# A nanobody against a Planctomycetota nucleic acid-binding protein

The binder covers a surface of helices and loops, with a little strand, where aromatic and aliphatic side chains lie among acidic groups and lysines. This surface belongs to a nucleic acid-binding protein from Planctomycetota, and the sequence used may be a single domain of it. All structures and binding outcomes here are computed, and none has been tested by experiment.

Target sequence: MIFVDTWAWIGMADDTDQYHAAVIKQHRKLLKKNRRYVTTDAVLGELIDYLYDATAEPQARAFIRGLLGKANAGTLQLVHISPEYFQRAWQMRQKYHDKPDISFVDFTSMVVMQDLGIVDVFTGDAHFKKVNLGFRLFP

Starting nanobody: QVQLAESGGGLVQPGGSLRLSCSASGGTDFRGYVGWYRQAPGKQRELVASIDIIRGGKTNYADSVKGRFTISRDNVEKRVYLEMNNLKPEDTAVYYCNADIFAEEYWGQGTQVTVSS

The predicted pose of the binder on its target:
């Protein structure tokens, strides 16, 4: 399994994004290796906000409906941030108070990854390295 | 290899203004976190301001600069700016641009800001 960050979803969804070609190439590699995608509702929230600002509404709507359809079919694992996950992320925010560049959503992603035993993340953000928890970045 | 370049530093009187600029080599646009840090002689480097482009351009500021400094992004010029107003002698430092580009962290070489008393 590999966790998919907002950075990667943007690169897939927005064909005007400078990393679109690189992200599509990585996406195709991961699918060819039968890598299962995991993400969270918090990540999708960030993605929705981004796409509705940065792309035409029909394009944004189609991409999000596609992801929700895959989640419903079980081909994308969509994890909801439970009260327990939220509290663990809040503890991490406090622990890493000296890293203001890491968002609370990133901490919720890290908690889900730890709970599921996932070390691989599809992202071009370096935030997952900065916590030194053994995460491996796939940009 | 990407390099970050800062410009806009210099000598200014107290109460004056400067605008710092950061760009990435090779025409690379900023897409994630960009931060301005500063380091005064004998002090630790500290965050001054940051902008998170993916998260709606959310900004953060150190308490010591709130209301005086503004971080912003120019999509056309592919630059991140730090507008510094009402400068004080305690703002004297080397200012560094910091960004994550394609899963790697980068720092500029720094630009000197001196506020003479």
């Amino acid at each position: 399994m590999i966790f998919v960050d907002t950075w990667a979803w943007i690169g897939m969804a927005d064909d005007t994004d400078q990393y679109h070609a690189a992200v599509i190439k990585q996406h195709r590699k991961l699918l060819k290796k039968n890598r299962r995608y995991v993400t969270t509702d918090a990540v999708l929230g960030e993605l929705i906000d981004y796409l509705y600002d940065a792309t035409a509404e029909p394009q944004a709507r189609a991409f999000i409906r596609g992801l929700l359809g895959k989640a419903n079919a079980g081909t994308l694992q969509l994890v909801h941030i439970s009260p327990e996950y939220f509290q663990r992320a809040w503890q991490m925010r406090q622990k890493y108070h000296d890293k203001p560049d890491i968002s609370f959503v990133d901490f919720t992603s890290m908690v889900v990854m730890q709970d599921l035993g996932i070390v691989d993340v599809f992202t071009g953000d370096a935030h997952f390295k900065k916590v030194n928890l053994g995460f491996r970045l796939f940009p | 290899q990407v390099q970050l370049a800062e410009s806009g530093g210099g000598l200014v009187q107290p109460g004056g203004s400067l605008r710092l600029s950061c760009s990435a080599s090779g025409g690379t646009d900023f897409r994630g976190y960009v931060g301005w840090y500063r380091q005064a002689p004998g002090k630790q480097r500290e965050l001054v301001a940051s902008i998170d482009i993916i998260r709606g351009g959310k900004t953060n500021y150190a308490d010591s600069v709130k209301g005086r400094f503004t971080i912003s992004r120019d999509n056309v010029e592919k630059r991140v700016y730090l507008e510094m107003n009402n400068l004080k002698p305690e703002d004297t430092a080397v200012y560094y641009c910091n960004a994550d580009i394609f899963a790697e962290e980068y720092w500029g070489q720094g630009t000197q800001v001196t506020v003479s008393s």

Residues are numbered sequentially along each chain, without an antibody numbering scheme. Every replacement is in the binder, and each design is built on and compared with the running best, initially the starting nanobody.

## The three CDRs against the target's helices and loops

The first design makes R31->Y in CDR1, and computed binding goes down sharply. The arginine lies against target W7, I10, D17 and Y19, donates a hydrogen bond to the W7 backbone and forms a salt bridge with D17. With tyrosine, the model cannot place the binder reliably. A rigid, neutral ring is probably a poor substitute for a flexible chain ending in a positive charge.

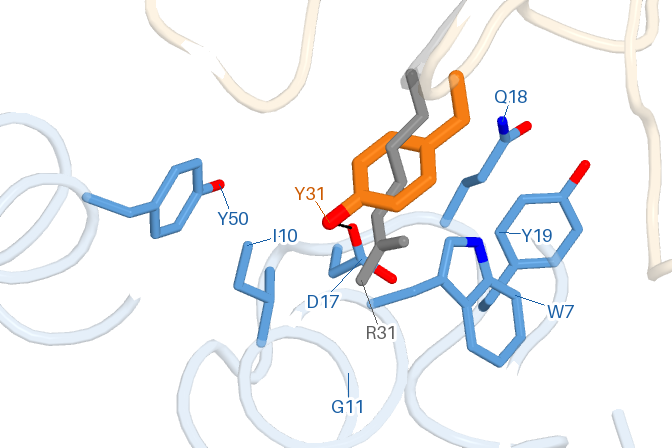
R31->Y near target W7, I10, D17 and Y19, with the old side chain in gray, the new one in orange and target residues in blue. In every panel, a dashed line is a polar contact in that particular model; some don't hold up in repeat predictions, and the text doesn't count them.

Pairing I54->Q in CDR2 with D100->E in CDR3 leaves computed binding about level. Glutamine touches target W7 and I10, as isoleucine does. The glutamate keeps the aspartate's salt bridge to target K130 and hydrogen bond to the A126 backbone, and it adds a hydrogen bond to H127. However, its negative charge is now near target D125 as well as D101. Gains and costs may cancel, and neither replacement is kept.

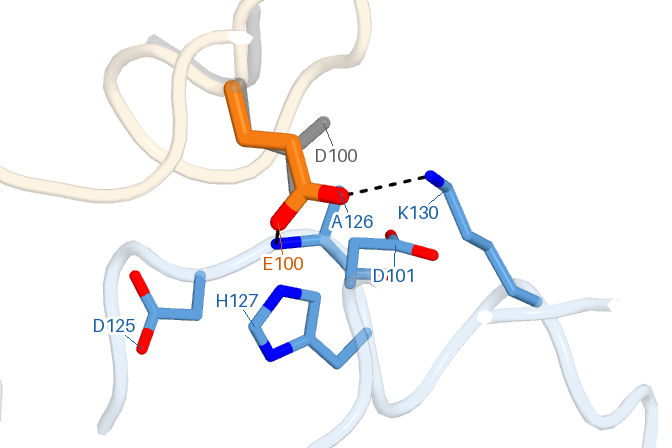
D100->E beside target D101, D125, A126, H127 and K130.

With R55->L in CDR2, computed binding goes down. The arginine forms salt bridges with target E46 and D106 and a hydrogen bond with S103. Leucine retains only a nonpolar contact with E46, so the likely cost is leaving this acidic patch without a positive partner.

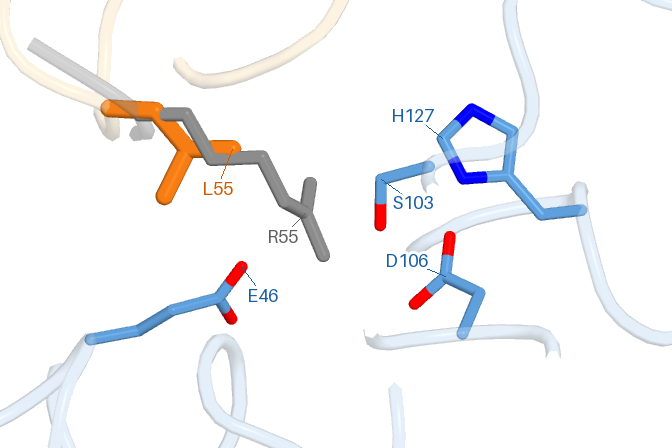
R55->L with target E46, S103, D106 and H127.

Computed binding hardly moves when D29->M in CDR1 is combined with F102->L in CDR3. Position 29 hydrogen-bonds to target Q18 through its backbone, which methionine does equally. Binder F102 nestles among target W7, Y19, A22 and P139. Leucine loses A22 but gains a backbone hydrogen bond with G124, while binder I54 picks up target T6. A fairly large aliphatic group seems an adequate stand-in for the ring, at least in this pairing. The running best is unchanged.

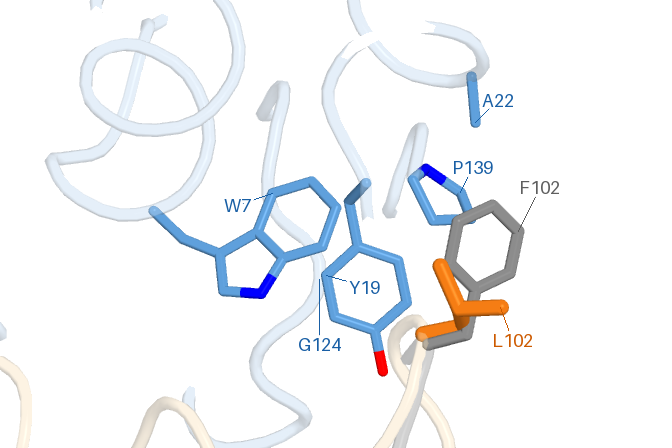
F102->L among target W7, Y19, A22, G124 and P139.

R31->M in CDR1 sends computed binding far down. No dependable pose emerges to compare with the arginine's. Methionine is long and flexible enough to lie along target W7 and I10, but it can neither pair with D17 nor donate a side-chain hydrogen bond to the W7 backbone. Together with the tyrosine result, this suggests that nonpolar contact alone is insufficient here.

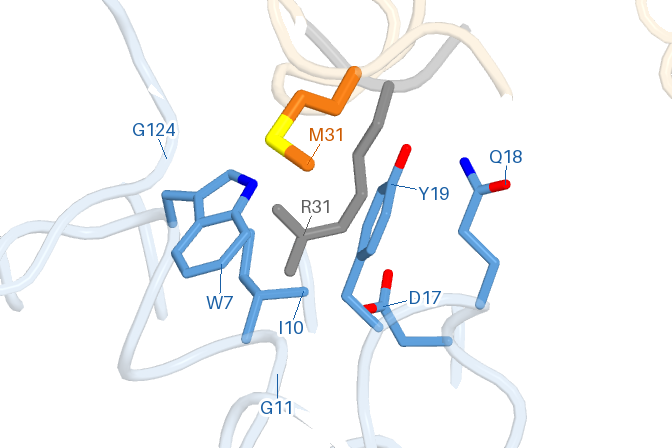
R31->M near target W7, I10, D17 and Y19.

After F102->V in CDR3, computed binding goes down. Valine still reaches target Y19 and P139 but loses both W7 and A22. A backbone hydrogen bond to G124 and a new bond from binder D100 to target H127 do not make up the difference. Leucine keeps the W7 contact, so valine may simply be too short to fill this hydrophobic site.

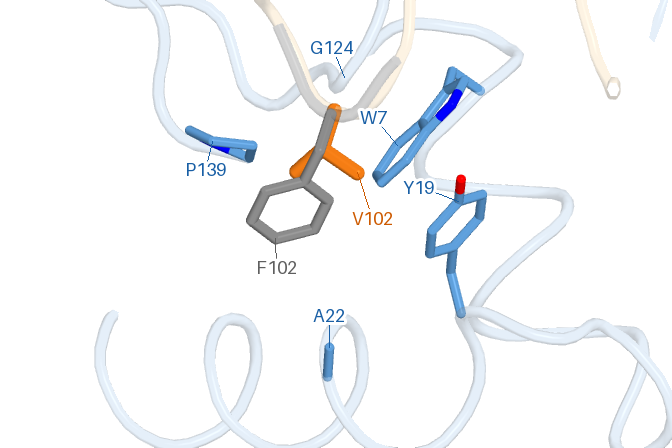
F102->V with target W7, Y19, A22, G124 and P139.

## The charged edge of CDR3 and the site around target W7

Two CDR3 replacements, D100->N and E104->W, together take computed binding down a long way. In the running best, binder D100 pairs with target K130 and binder E104 with target K129. This design removes both charges and adds a bulky indole, and its position on the target becomes uncertain. Lost attraction or crowding could be responsible, and the effect cannot be assigned to either replacement alone.

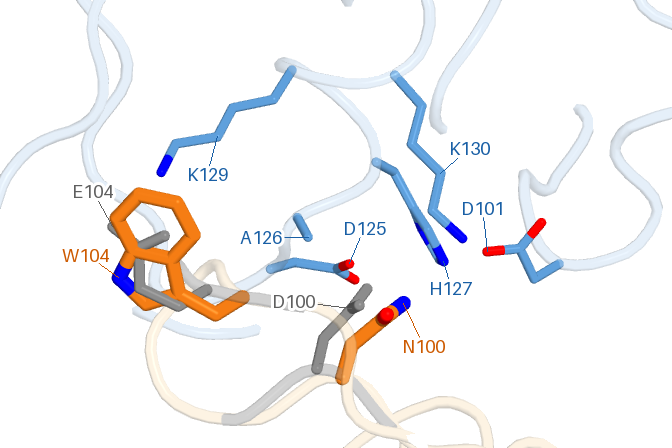
D100->N and E104->W near target D101, A126, K129 and K130.

When R31->K in CDR1 accompanies I54->M in CDR2, computed binding goes up. Lysine preserves the arginine's interactions, including the salt bridge to target D17 and the hydrogen bond to the W7 backbone. Methionine covers W7 and I10 as isoleucine does, while binder R55 loses contact with target S103. These contacts do not explain the gain, and neither replacement can claim it separately. The design does show that lysine, unlike tyrosine or methionine, can take over the arginine's role. Both replacements enter the running best.

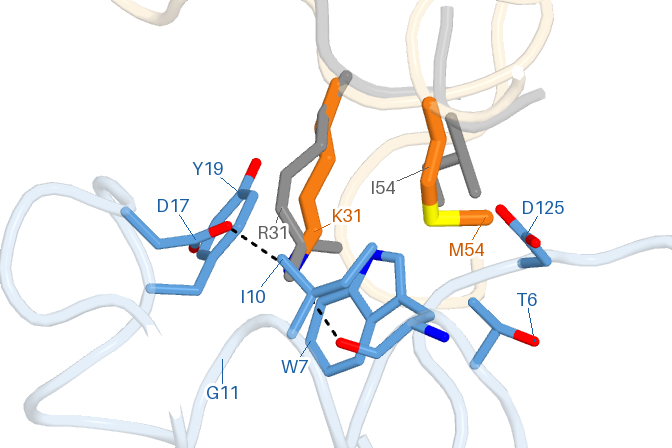
R31->K and I54->M around target W7, I10, D17 and Y19.

The next design carries K31->Y and Y33->F, both in CDR1, and computed binding drops steeply. Beforehand, binder K31 pairs with target D17 and binder Y33 rests against target D101. Afterwards the model settles on no trustworthy complex. Tyrosine at 31 is the main suspect, since it has the same effect alone in the starting nanobody, and the pair reveals little about position 33.

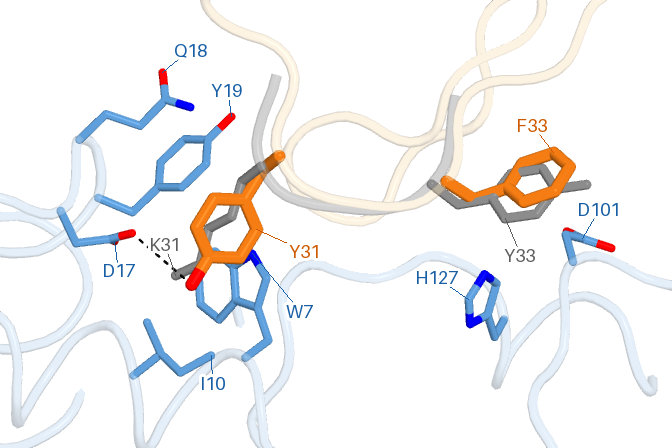
K31->Y and Y33->F with target W7, D17, Y19 and D101.

E105->Y in CDR3 brings computed binding down heavily. The glutamate lies along target K130 and forms a salt bridge with it, whereas the tyrosine design cannot be placed with any certainty. This position appears to need the negative charge, although the ring's bulk could also be at fault.

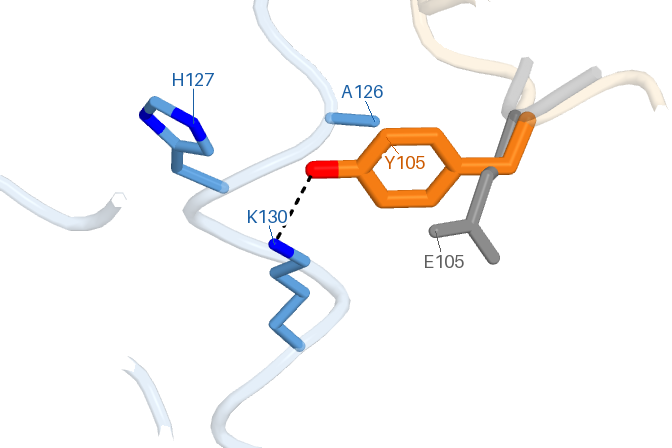
E105->Y beside target A126, H127 and K130.

## Facing the loops at target D101 and D125

With Y33->F alone in CDR1, computed binding goes up. Either ring rests against target D101, so the contacts offer no clear explanation. Phenylalanine lacks only the hydroxyl, which makes no hydrogen bond to the target and may be costly to remove from water. The result also points to tyrosine at 31 as the cause of the earlier pair's fall. F33 joins the running best.

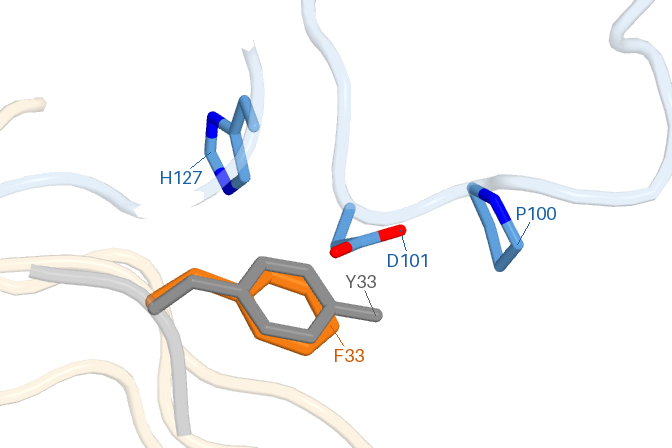
Y33->F next to target P100, D101 and H127.

D100->S in CDR3 moves computed binding up. In the running best, the aspartate has a salt bridge with target K130 but also sits close to the negative charges of target D101 and D125. Serine gives up the salt bridge, removes the like-charge encounters and keeps the contact with A126, including the hydrogen bond to its backbone. Relief from repulsion plausibly outweighs the lost attraction, especially as binder E105 still pairs with K130.

This fits the lack of gain in the glutamate design, which keeps the charge. It also suggests that neutralizing position 100 is not, in itself, what lowers the D100->N and E104->W design. S100 is carried forward.

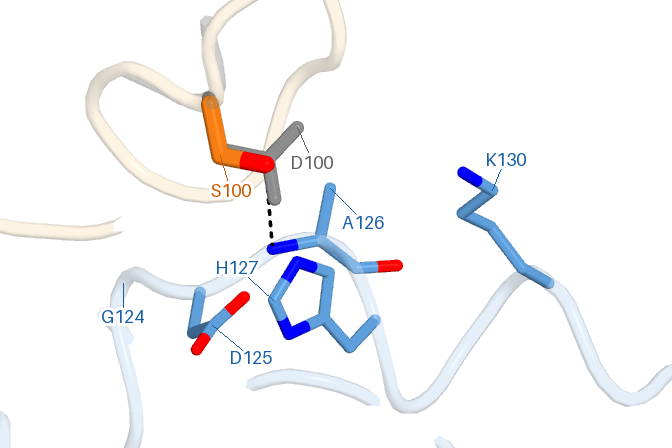
D100->S beside target G124, D125, A126, H127 and K130.

## Target E46, D106 and Q18

Applied to the present running best, R55->L in CDR2 again takes computed binding down. Leucine touches target E46 but loses the salt bridges to E46 and D106. The arginine no longer bonds to target S103 in this background, so charge pairing is the more likely source of its value.

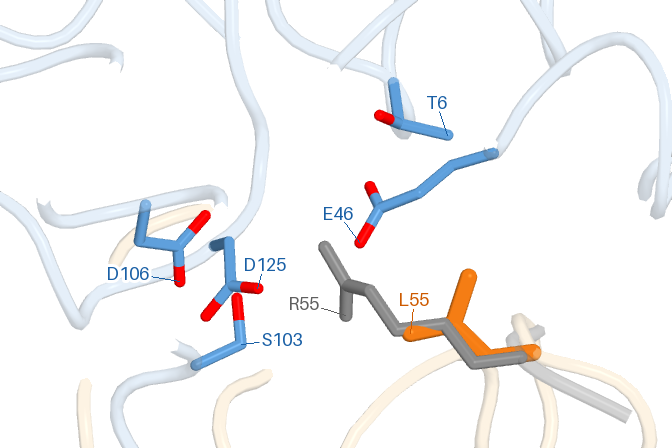
R55->L with target T6, E46, S103, D106 and D125.

D29->E in CDR1 leaves computed binding essentially unchanged. The backbone hydrogen bond to target Q18 persists, and the longer side chain adds some contact with that residue. As in the methionine design, the side chain seems to matter little where the backbone makes the bond. The running best keeps D29.

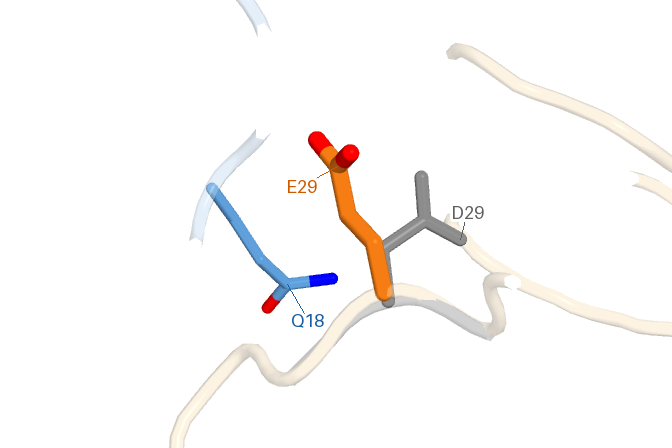
D29->E next to target Q18.

For F30->I in CDR1, computed binding goes down by a wide margin. Phenylalanine only grazes target Q18, and isoleucine has no lasting contact with the target, while binder R55 regains its hydrogen bond to target S103. Such small differences do not account for the fall. One possibility is that the ring supports the shape of CDR1 and so positions the neighboring K31.

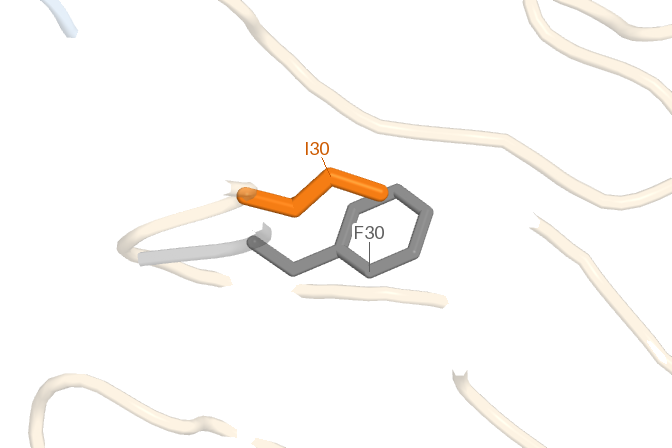
F30->I, with no target residue close enough to be drawn.

R55->S in CDR2 lowers computed binding greatly. Serine loses the salt bridges to target E46 and D106 and scarcely reaches E46 at all. Leucine, with its milder decline, at least stays against E46, which suggests that both the arginine's charge and its length contribute.

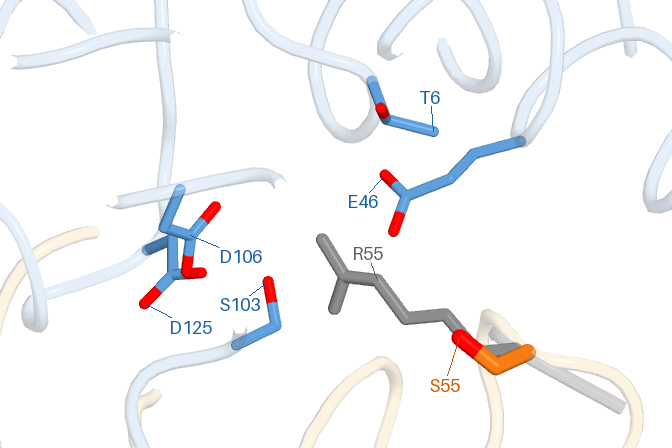
R55->S with target T6, E46, S103, D106 and D125.

## What this surface asks of a binder

The best design overall carries R31->K, Y33->F, I54->M and D100->S. Its computed binding is far above that of the starting nanobody, and its interface is predicted with confidence.

Final nanobody: QVQLAESGGGLVQPGGSLRLSCSASGGTDFKGFVGWYRQAPGKQRELVASIDIMRGGKTNYADSVKGRFTISRDNVEKRVYLEMNNLKPEDTAVYYCNASIFAEEYWGQGTQVTVSS

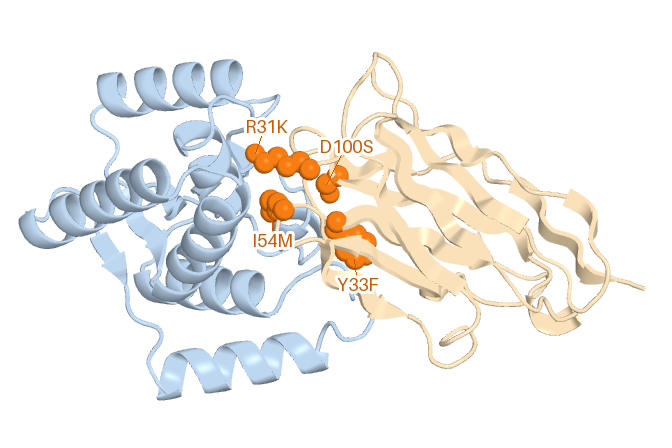
The whole final complex, with the target in pale blue, the binder in pale orange and the side chains that differ from the start as orange spheres.

The predictions favor long, positive side chains facing the target's acidic sites: lysine or arginine at binder position 31 for D17 and the W7 backbone, and arginine at 55 for E46 and D106. Opposite target K129 and K130, they favor keeping the glutamates at 104 and 105, though 104 is never varied alone. At binder position 100, close to target D101 and D125, a small neutral serine is preferred to aspartate.

The modelled nonpolar contacts call for a large hydrophobic group at binder position 102, among target W7, Y19, A22 and P139, and for phenylalanine at 33. Position 54 accommodates several side chains against target W7 and I10, with methionine in the best design, and position 29 also appears tolerant. Two unvaried binder residues complete the interface: framework L47 against target P100, and A103, whose backbone bonds to target G124 and K129.

The predictions argue against neutral side chains at 31 or 55, a residue as short as valine at 102, and aromatic rings in place of the CDR3 glutamates. They also favor keeping F30, even though it makes almost no contact with the target.